# Designing a minibinder for bacterial ribokinase

Target, bacterial ribokinase: MSDSARLRAAVVGSMNTDLVVRCDVLPIPGETVLGSDVERLPGGKGANQAAALARLGVATAMVSCVGRDEMGEWLLATLARHGADTSLVQRSERPTGTAFITVDAAGENEIVVAPGANTDLDLAQVDLDPFDVVLAQMEVSADTVEELARRTSSLILNVAPARPVSASTLRRCAVVIANELEARSLDMRELAHCVVTMGSRGAAHYSFGEIVAEAKPPVVDVIDTVGAGDVFCAAYASRYLQHDTPLEVLRFAVTAGSLATRAIGAQGSLPTTEEVQQWLALAS

Starting binder: MKIEQNKSDDDKIKEIRLSRYGDYLFALIFNENDEAVLKVIVDYSDLDEDEYYDEFEKIIFRYLKSDEDKERAKQAIKGFRKNGKSYRLS

Computed backbone of the complex, before any changes:
Amino acid sequence: MSDSARLRAAVVGSMNTDLVVRCDVLPIPGETVLGSDVERLPGGKGANQAAALARLGVATAMVSCVGRDEMGEWLLATLARHGADTSLVQRSERPTGTAFITVDAAGENEIVVAPGANTDLDLAQVDLDPFDVVLAQMEVSADTVEELARRTSSLILNVAPARPVSASTLRRCAVVIANELEARSLDMRELAHCVVTMGSRGAAHYSFGEIVAEAKPPVVDVIDTVGAGDVFCAAYASRYLQHDTPLEVLRFAVTAGSLATRAIGAQGSLPTTEEVQQWLALAS
Amino acid sequence: MKIEQNKSDDDKIKEIRLSRYGDYLFALIFNENDEAVLKVIVDYSDLDEDEYYDEFEKIIFRYLKSDEDKERAKQAIKGFRKNGKSYRLS
Repeated sequence: MSDSARLRAAVVGSMNTDLVVRCDVLPIPGETVLGSDVERLPGGKGANQAAALARLGVATAMVSCVGRDEMGEWLLATLARHGADTSLVQRSERPTGTAFITVDAAGENEIVVAPGANTDLDLAQVDLDPFDVVLAQMEVSADTVEELARRTSSLILNVAPARPVSASTLRRCAVVIANELEARSLDMRELAHCVVTMGSRGAAHYSFGEIVAEAKPPVVDVIDTVGAGDVFCAAYASRYLQHDTPLEVLRFAVTAGSLATRAIGAQGSLPTTEEVQQWLALAS
Repeated sequence: MKIEQNKSDDDKIKEIRLSRYGDYLFALIFNENDEAVLKVIVDYSDLDEDEYYDEFEKIIFRYLKSDEDKERAKQAIKGFRKNGKSYRLS
């Protein structure tokens, strides 16, 4: 055990262009409001988690599908700039996935996702054997998630957004990550590892329904919470296969998630491992 | 240490899942009906790594009835020890 191999991760998930318009008050049905110019941001839970994981220094491959369009090329280039390997991203004749986001003056938003090319991801073309951990979310099909759970013993599943997934699939995951609302539909007594995120109150790690660790994040100047959960999941995965205790993994993940809130956008403030560790050292 | 055993008429083991966080070891064992029949959480922080794989094996063997299942558990623990993190045998 003295010679550790460099960890290799696959992130299986969505890649989206986020189209953001700001307005004073969100429209009600039938209403037309004037908003800001459109801002384009890279998004998709898969891409967000892959970008964060690569930024943390993990050898990361994205497994996804984008269109043969300008937005697809832009998403690939953006993810590659964060250091992720995009060679396994498939191309589809469908348009690249798009999220339409309206944000009001209070920071409330409404989102409509056009999944596009994300629905064409074909996992049969992907060899998972080279990867020490696989991180996935619920923006791929239930069949894809079930296949991943059968093909790897190291699946970390972020059950976001809340969608049906079988109890047998959940039990086969190495780790299930959920927020408090999503966790209400889980039977944690049947799960080896369930991590529940609680926003500014931190996170807790349950094993077979028994709490084994909990951690609180540092206080930061919050600008935008978008993508904090994705950074949490990536940071958790980055430490999962280290020799960290449950508490050490949680402290790292909650800290990384909080640091991500310091800038606008899901990929706007992706911390490095060194930065997270500096913040943990100051807290001790 | 937490051990939860669910007694079932079907004691044949289909799948063994093992995981590690630091000196914490975890086991989840399913029978042929996909029922969880054994759940184990142990903290071996006071033992050398070699010792806690041996002790973990002893705990799991306590709840297996057949020599075939015990041999599969030995195989799973051997693979788990090489992997060091998470291991599944089915």

All structures and binding effects described here are computed predictions, and none has been measured.

## Around the target's His193 and His243

The binder's Lys82, in its second helix, makes no lasting contact with the target. In the computational model, does K82E tighten or loosen the complex? Neither; predicted binding is about the same, and the starting binder remains the parent sequence, on which each variant is built.

Glu82 finds no steady partner either, although the binder shifts, pairing its Arg17 with target Glu190 and hydrogen bonding its Ser45 to target His243. The charge reversal probably lies too far from the target to matter much.

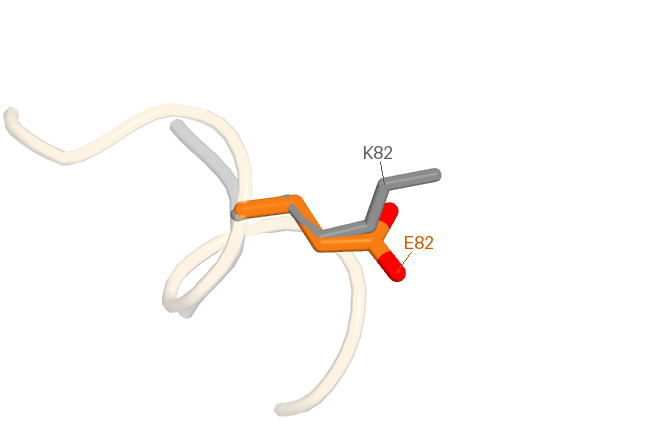
K82E, with the old binder overlaid on the new pose, the old side chain gray and the new one orange; target residues, blue in close-ups, are too distant to appear. The close-ups each come from a single predicted structure, whose polar contacts are dashed; a bond that most other predictions lack is treated as absent in the text.

Arg20, on the binder's second strand, only grazes target His243. What's the verdict on R20Q? Neutral: modelled binding hardly changes, and the parent sequence stays. Gln20 makes a backbone hydrogen bond to target His193, and binder Arg17 again pairs with target Glu190. The long, charged side chain at position 20 seems dispensable.

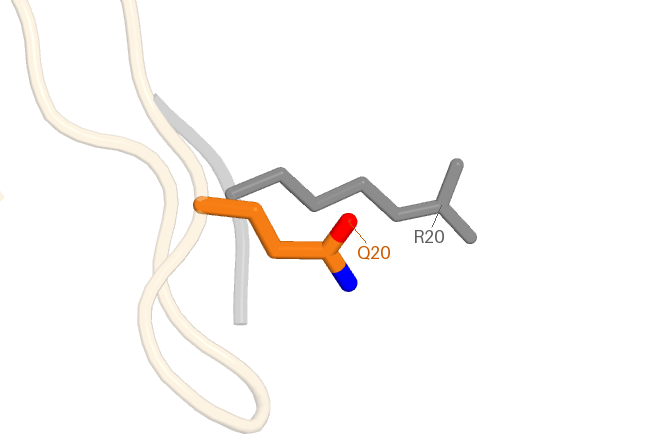
R20Q, with the old binder overlaid on the new pose and no target residue near enough to draw.

Lys85, in a binder loop, lies against target Leu241 and Gln242 and hydrogen bonds to their backbone. Suppose someone swaps in K85R. Is that an upgrade for predicted binding? No, more of a wash, and it is not kept.

Arg85 forms a salt bridge with target Asp132, touches Leu241 and His243, and hydrogen bonds to that histidine, as do the backbones of binder Gly22 and Gly84. One set of polar contacts apparently replaces another of similar worth.

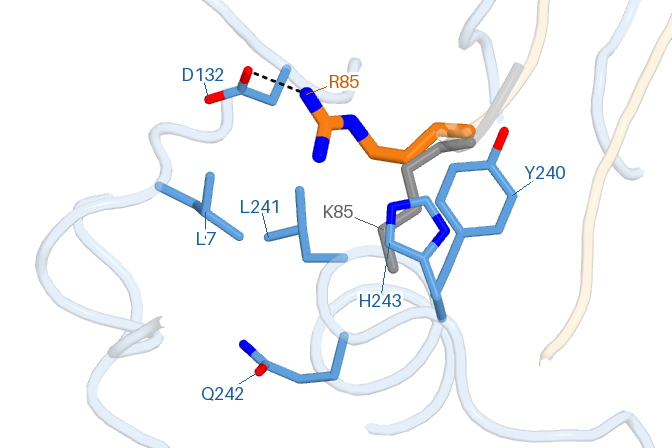
K85R among target Leu7, Asp132, Tyr240, Leu241, Gln242 and His243.

Ser19, on the binder's second strand, hydrogen bonds to target His193. Does S19Y tighten or loosen the modelled complex? It loosens it greatly, so serine stays. The variant cannot be placed reliably on the target, leaving no contacts to interpret. A plausible guess is that the tyrosine ring does not fit where a small hydroxyl group does.

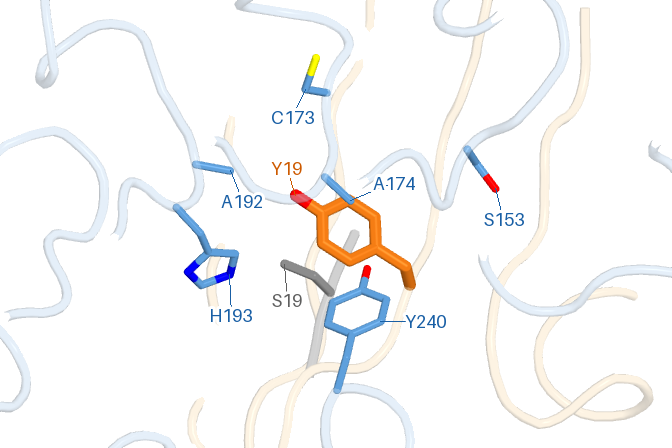
S19Y with target Ser153, Cys173, Ala174, Ala192, His193 and Tyr240.

Further along that strand, Tyr21 nestles among target His193, His205, Tyr236, Tyr240, Thr245, Pro246 and Val249, hydrogen bonding to Tyr236. What's the verdict on Y21Q/K85L, which also replaces the lysine beside target Leu241 and Gln242? Neutral. Computed binding is much the same, and neither mutation is carried forward.

Gln21 keeps the bond to target Tyr236 and contact with His193 and Tyr240. The binder shifts, its Leu85 meets target Ser153, and its Phe26 leaves target Ser207. The retained bond and new placement may offset the lost ring, but the effects of the two mutations cannot be separated.

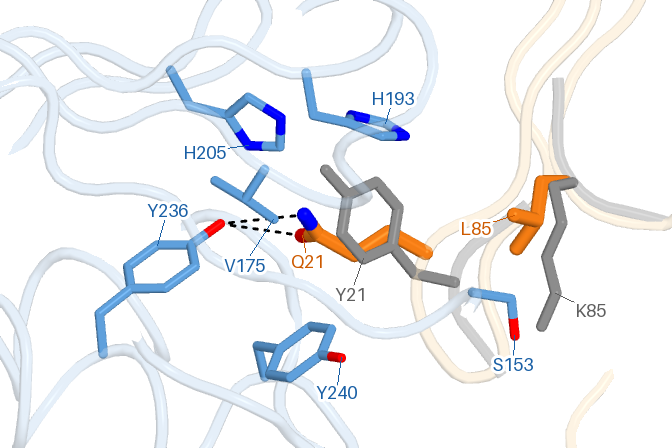
Y21Q/K85L, with the old binder overlaid on the new pose, near target Ser153, Val175, His193, His205, Tyr236 and Tyr240.

## The side facing the target's Arg171 and Ser153

Phe30, on the binder's third strand, rests against target Arg171. Would swapping in F30W be an upgrade? Yes, a predicted upgrade, and this variant becomes the parent sequence.

Trp30 rests on the same arginine, which now also forms a salt bridge with binder Asp34, while binder Arg17 bonds to the backbone of target Ser153. The broader, electron-rich indole ring may offer a better surface for the arginine's positive charge.

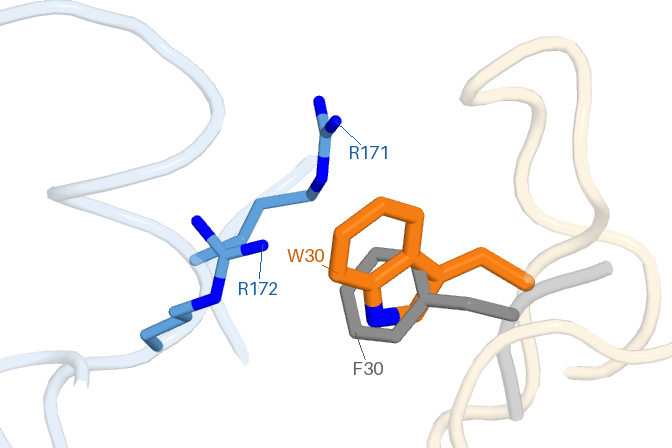
F30W beside target Arg171 and Arg172.

Ser86, on the binder's fifth strand, hydrogen bonds to the backbone of target Ser153. In the model, does S86E tighten or loosen the complex? It tightens it, and the mutation joins F30W in the parent sequence.

Glu86 lies against target Ser153 and Ala174. Binder Arg17 trades its bonds to the target backbone at Ser153 and Arg172 for bonds at Arg171, Cys173 and Ala174, and binder Arg88 releases target Arg150. Since Glu86 forms no salt bridge, the gain probably reflects packing or the local rearrangement more than charge.

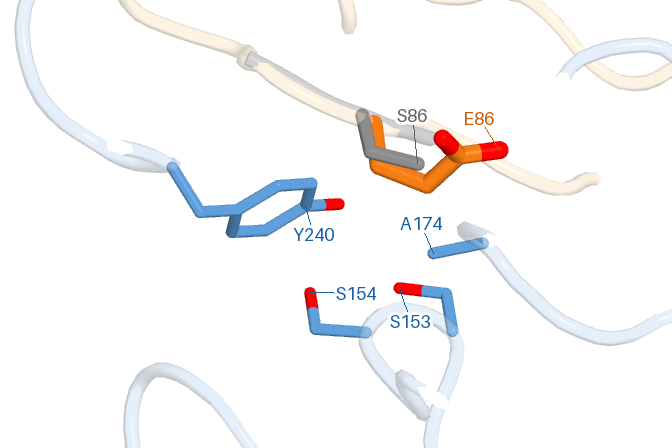
S86E with target Ser153, Ser154, Ala174 and Tyr240.

## The sheet and loop facing the target's Phe208 and Tyr240

Val40, on the binder's fourth strand, just brushes target Phe208. What's the verdict on V40I? Neutral, with predicted binding essentially level, so valine stays. Ile40 is equally peripheral, which may explain why its extra carbon adds little. Binder Ile41 gains contact with target Val212, and binder Arg88 with target Arg172, without evident benefit.

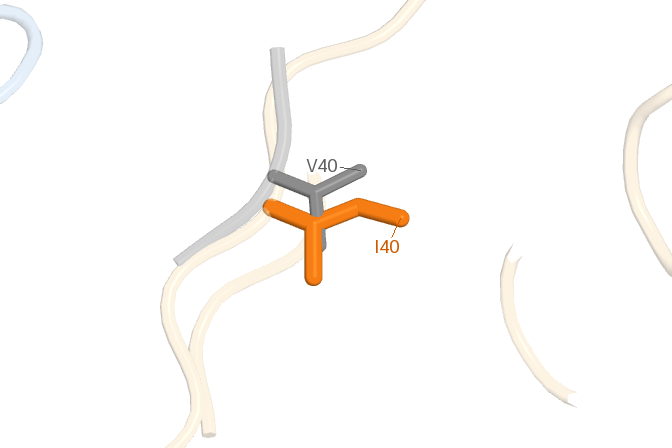
V40I, with no target residue close enough to be shown.

In the current parent sequence, Lys85 touches target Tyr240 and Leu241 and bonds to the backbone of Tyr240. Suppose K85W goes in. Is that an upgrade? No, it is a large predicted downgrade and is dropped.

Trp85 instead contacts and hydrogen bonds to target His243. Binder Gly22 loses its backbone bond with target Asp244, and binder Tyr24 comes off target Pro246. The bulky, rigid ring seems to disturb the neighbouring grip on this stretch of the target.

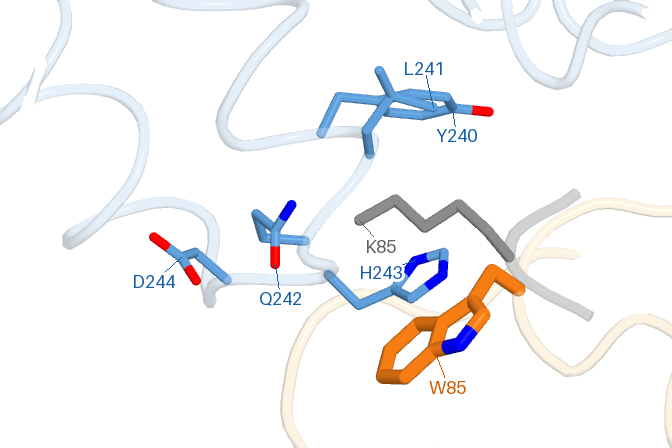
K85W alongside target Tyr240, Leu241, Gln242, His243 and Asp244.

Lys39, on the binder's fourth strand, has several target partners: it forms a salt bridge with Glu190, bonds to the backbone of Arg189 and leans on Phe208. Does K39N tighten or loosen the computed complex? It loosens it, and lysine is retained.

Asn39 keeps only the contact with target Phe208. Binder Glu15 also loses its salt bridge to target Arg172, and binder Leu28 leaves target Arg171. Short, uncharged asparagine probably cannot reproduce the polar contacts made by lysine's tip.

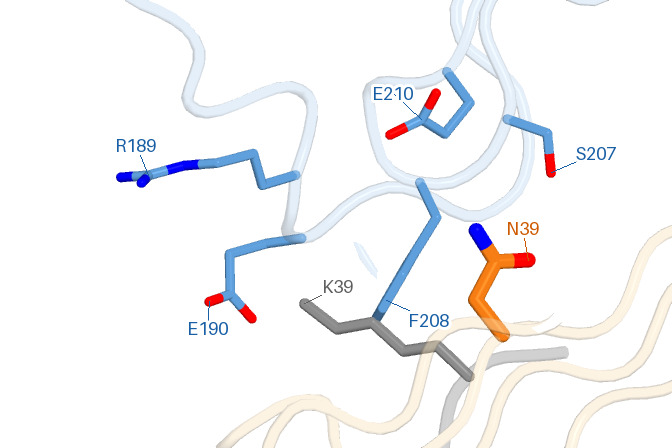
K39N with target Arg189, Glu190, Ser207, Phe208 and Glu210.

Arg17, on the binder's second strand, bonds to the target backbone at Arg171, Cys173 and Ala174, while Ile41, on the fourth, sits against target Ser207 and Phe208. What's the verdict on R17V/I41M? Strongly unfavourable: predicted binding is far weaker, and the parent sequence stands.

The binder moves, placing Val17 on target Phe208 and Met41 on target Pro246, and its Glu15 parts from target Arg172. Valine's side chain cannot donate hydrogen bonds, a likely cost, although the methionine may share the blame.

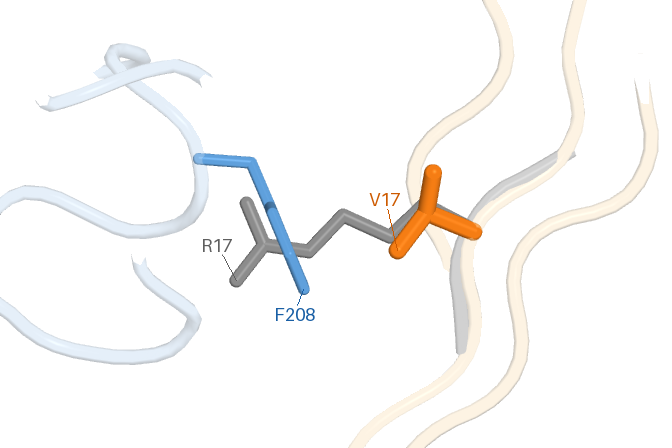
R17V near target Phe208, with the old binder overlaid on the new pose.

## The pocket at the target's Tyr236 and its surroundings

Binder Tyr21 still hydrogen bonds to target Tyr236, in a pocket also lined by His193, His205, Thr245, Pro246 and Val249. Would Y21L be an upgrade? No, the model predicts a steep downgrade, and it is discarded.

Leu21 touches only target Tyr240 and Pro246. It offers neither the ring's broad surface nor the hydrogen bond that glutamine preserves, which may explain why it fares worse than that earlier double variant.

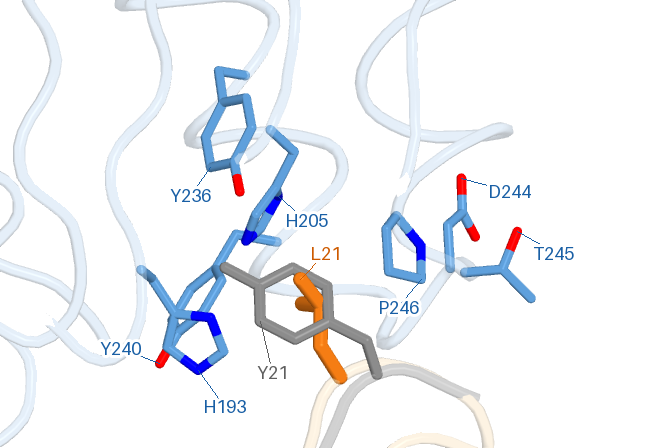
Y21L among target His193, His205, Tyr236, Tyr240, Asp244, Thr245 and Pro246.

Tyr24, on the binder's third strand, covers target Pro246. Arg88, on the fifth, touches target Ser153 and bonds to the backbone of Ala149, Thr152 and Arg172, close to that arginine's like charge. Does Y24D/R88P tighten or loosen the modelled complex? It loosens it, and neither mutation is kept.

The binder adopts a different pose, with Asp24 bonding to target His243 and Pro88 lacking a steady partner. Lost aromatic packing, lost hydrogen bonds and proline's poor fit in strands could each contribute.

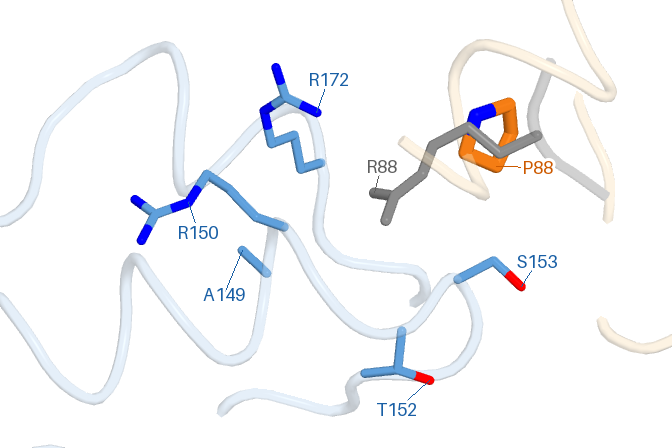
R88P with target Ala149, Arg150, Thr152, Ser153 and Arg172.

Binder Lys85 holds the backbone of target Tyr240 from its loop and also touches Leu241. What's the verdict on K85P? Unfavourable, with weaker predicted binding, so lysine stays. Pro85 makes only glancing contact with target Tyr240. It probably lacks the reach of lysine, arginine or leucine, and it may also constrain the loop.

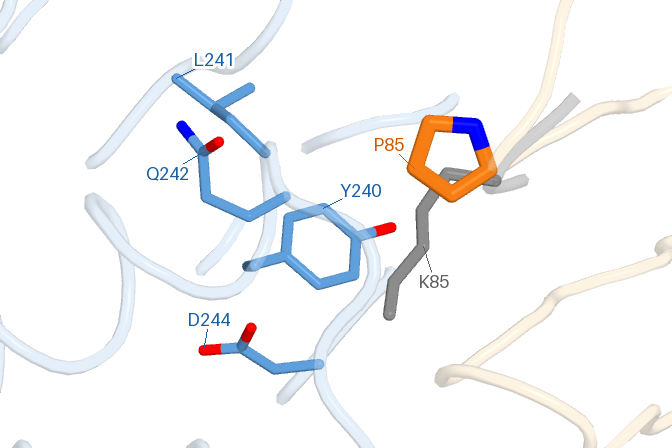
K85P near target Tyr240, Leu241, Gln242 and Asp244.

Next door, binder Glu86 lies against target Ser153 and Ala174. Suppose someone swaps in E86L. Is that an upgrade? No, the prediction is a wash, and glutamate remains.

Leu86 contacts target Ser153 and Ser154. Binder Arg17 exchanges its bonds to target Cys173 and Ala174 for one to the Arg172 backbone, and binder Glu15 loses its salt bridge. That leucine does about as well supports the idea that packing matters more than charge at position 86.

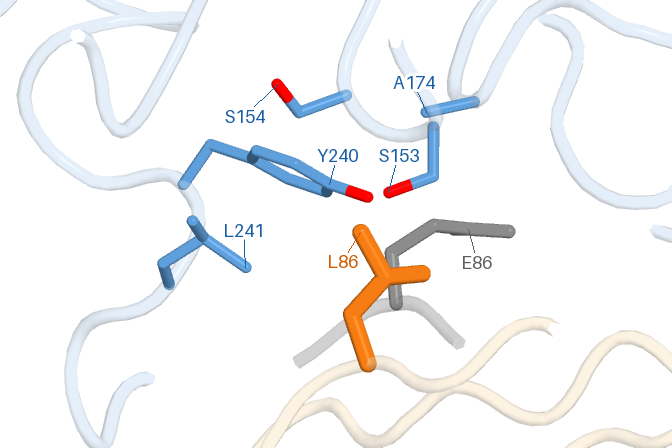
E86L with target Ser153, Ser154, Ala174, Tyr240 and Leu241.

Binder Tyr21 fills its pocket and bonds to target Tyr236, while Leu28, on the binder's third strand, touches target Arg171 and Phe208. In the model, does Y21F/L28I tighten or loosen the complex? It tightens it, and both mutations enter the parent sequence.

Phe21 gives up the hydrogen bond but lies against target His193, His205, Tyr240, Thr245 and Pro246, and Ile28 keeps contact with target Phe208. Binder Glu15 moves its salt bridge to target Arg171, and binder Lys14 no longer sits near the like charge of target Arg172. A ring without a hydroxyl appears sufficient, and reduced repulsion may help, but neither mutation can be credited alone.

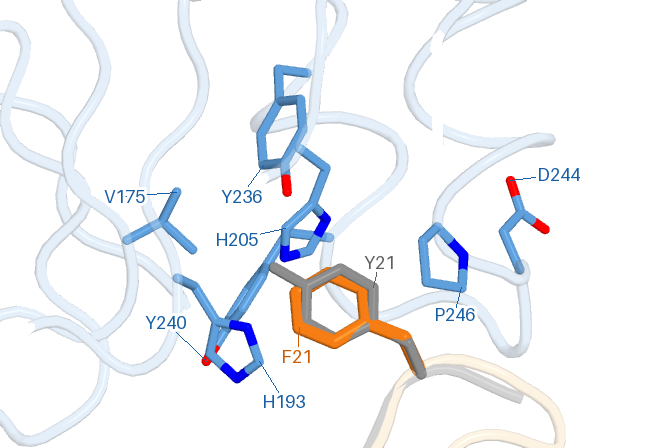
Y21F among target Val175, His193, His205, Tyr236, Tyr240, Asp244 and Pro246.

## The whole interface

The best design carries Y21F/L28I/F30W/S86E. It is predicted to bind far better than the starting binder, and its interface is modelled with confidence.

Final binder: MKIEQNKSDDDKIKEIRLSRFGDYLFAIIWNENDEAVLKVIVDYSDLDEDEYYDEFEKIIFRYLKSDEDKERAKQAIKGFRKNGKEYRLS

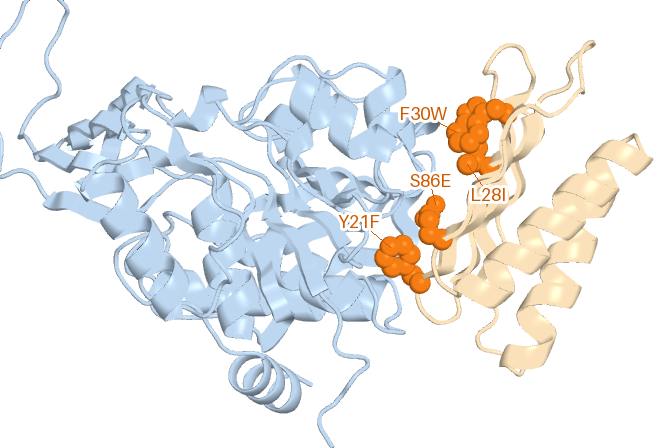
The final complex, with the target pale blue, the binder pale orange and side chains that differ from the start shown as orange spheres.

The predictions favour aromatic rings at binder position 21, in the pocket by target His193 and His205, and at position 30, where tryptophan surpasses phenylalanine against target Arg171. Position 86 appears to prefer something larger than serine against target Ser153, charged or not. They also favour keeping the binder's small Ser19 beside target His193, its positive Lys39 beside target Glu190, and a long, flexible side chain at position 85.

Evidence from paired mutations, which is less certain, supports the binder's Arg17 and Arg88 for bonding to the target backbone, its Tyr24 over target Pro246, and its Ile28 and Ile41 on target Phe208. The mutations tried at binder positions 20, 40 and 82 make little difference. The predictions argue against a bulky ring at 19, leucine at 21, a short neutral residue at 39, and tryptophan or proline at 85.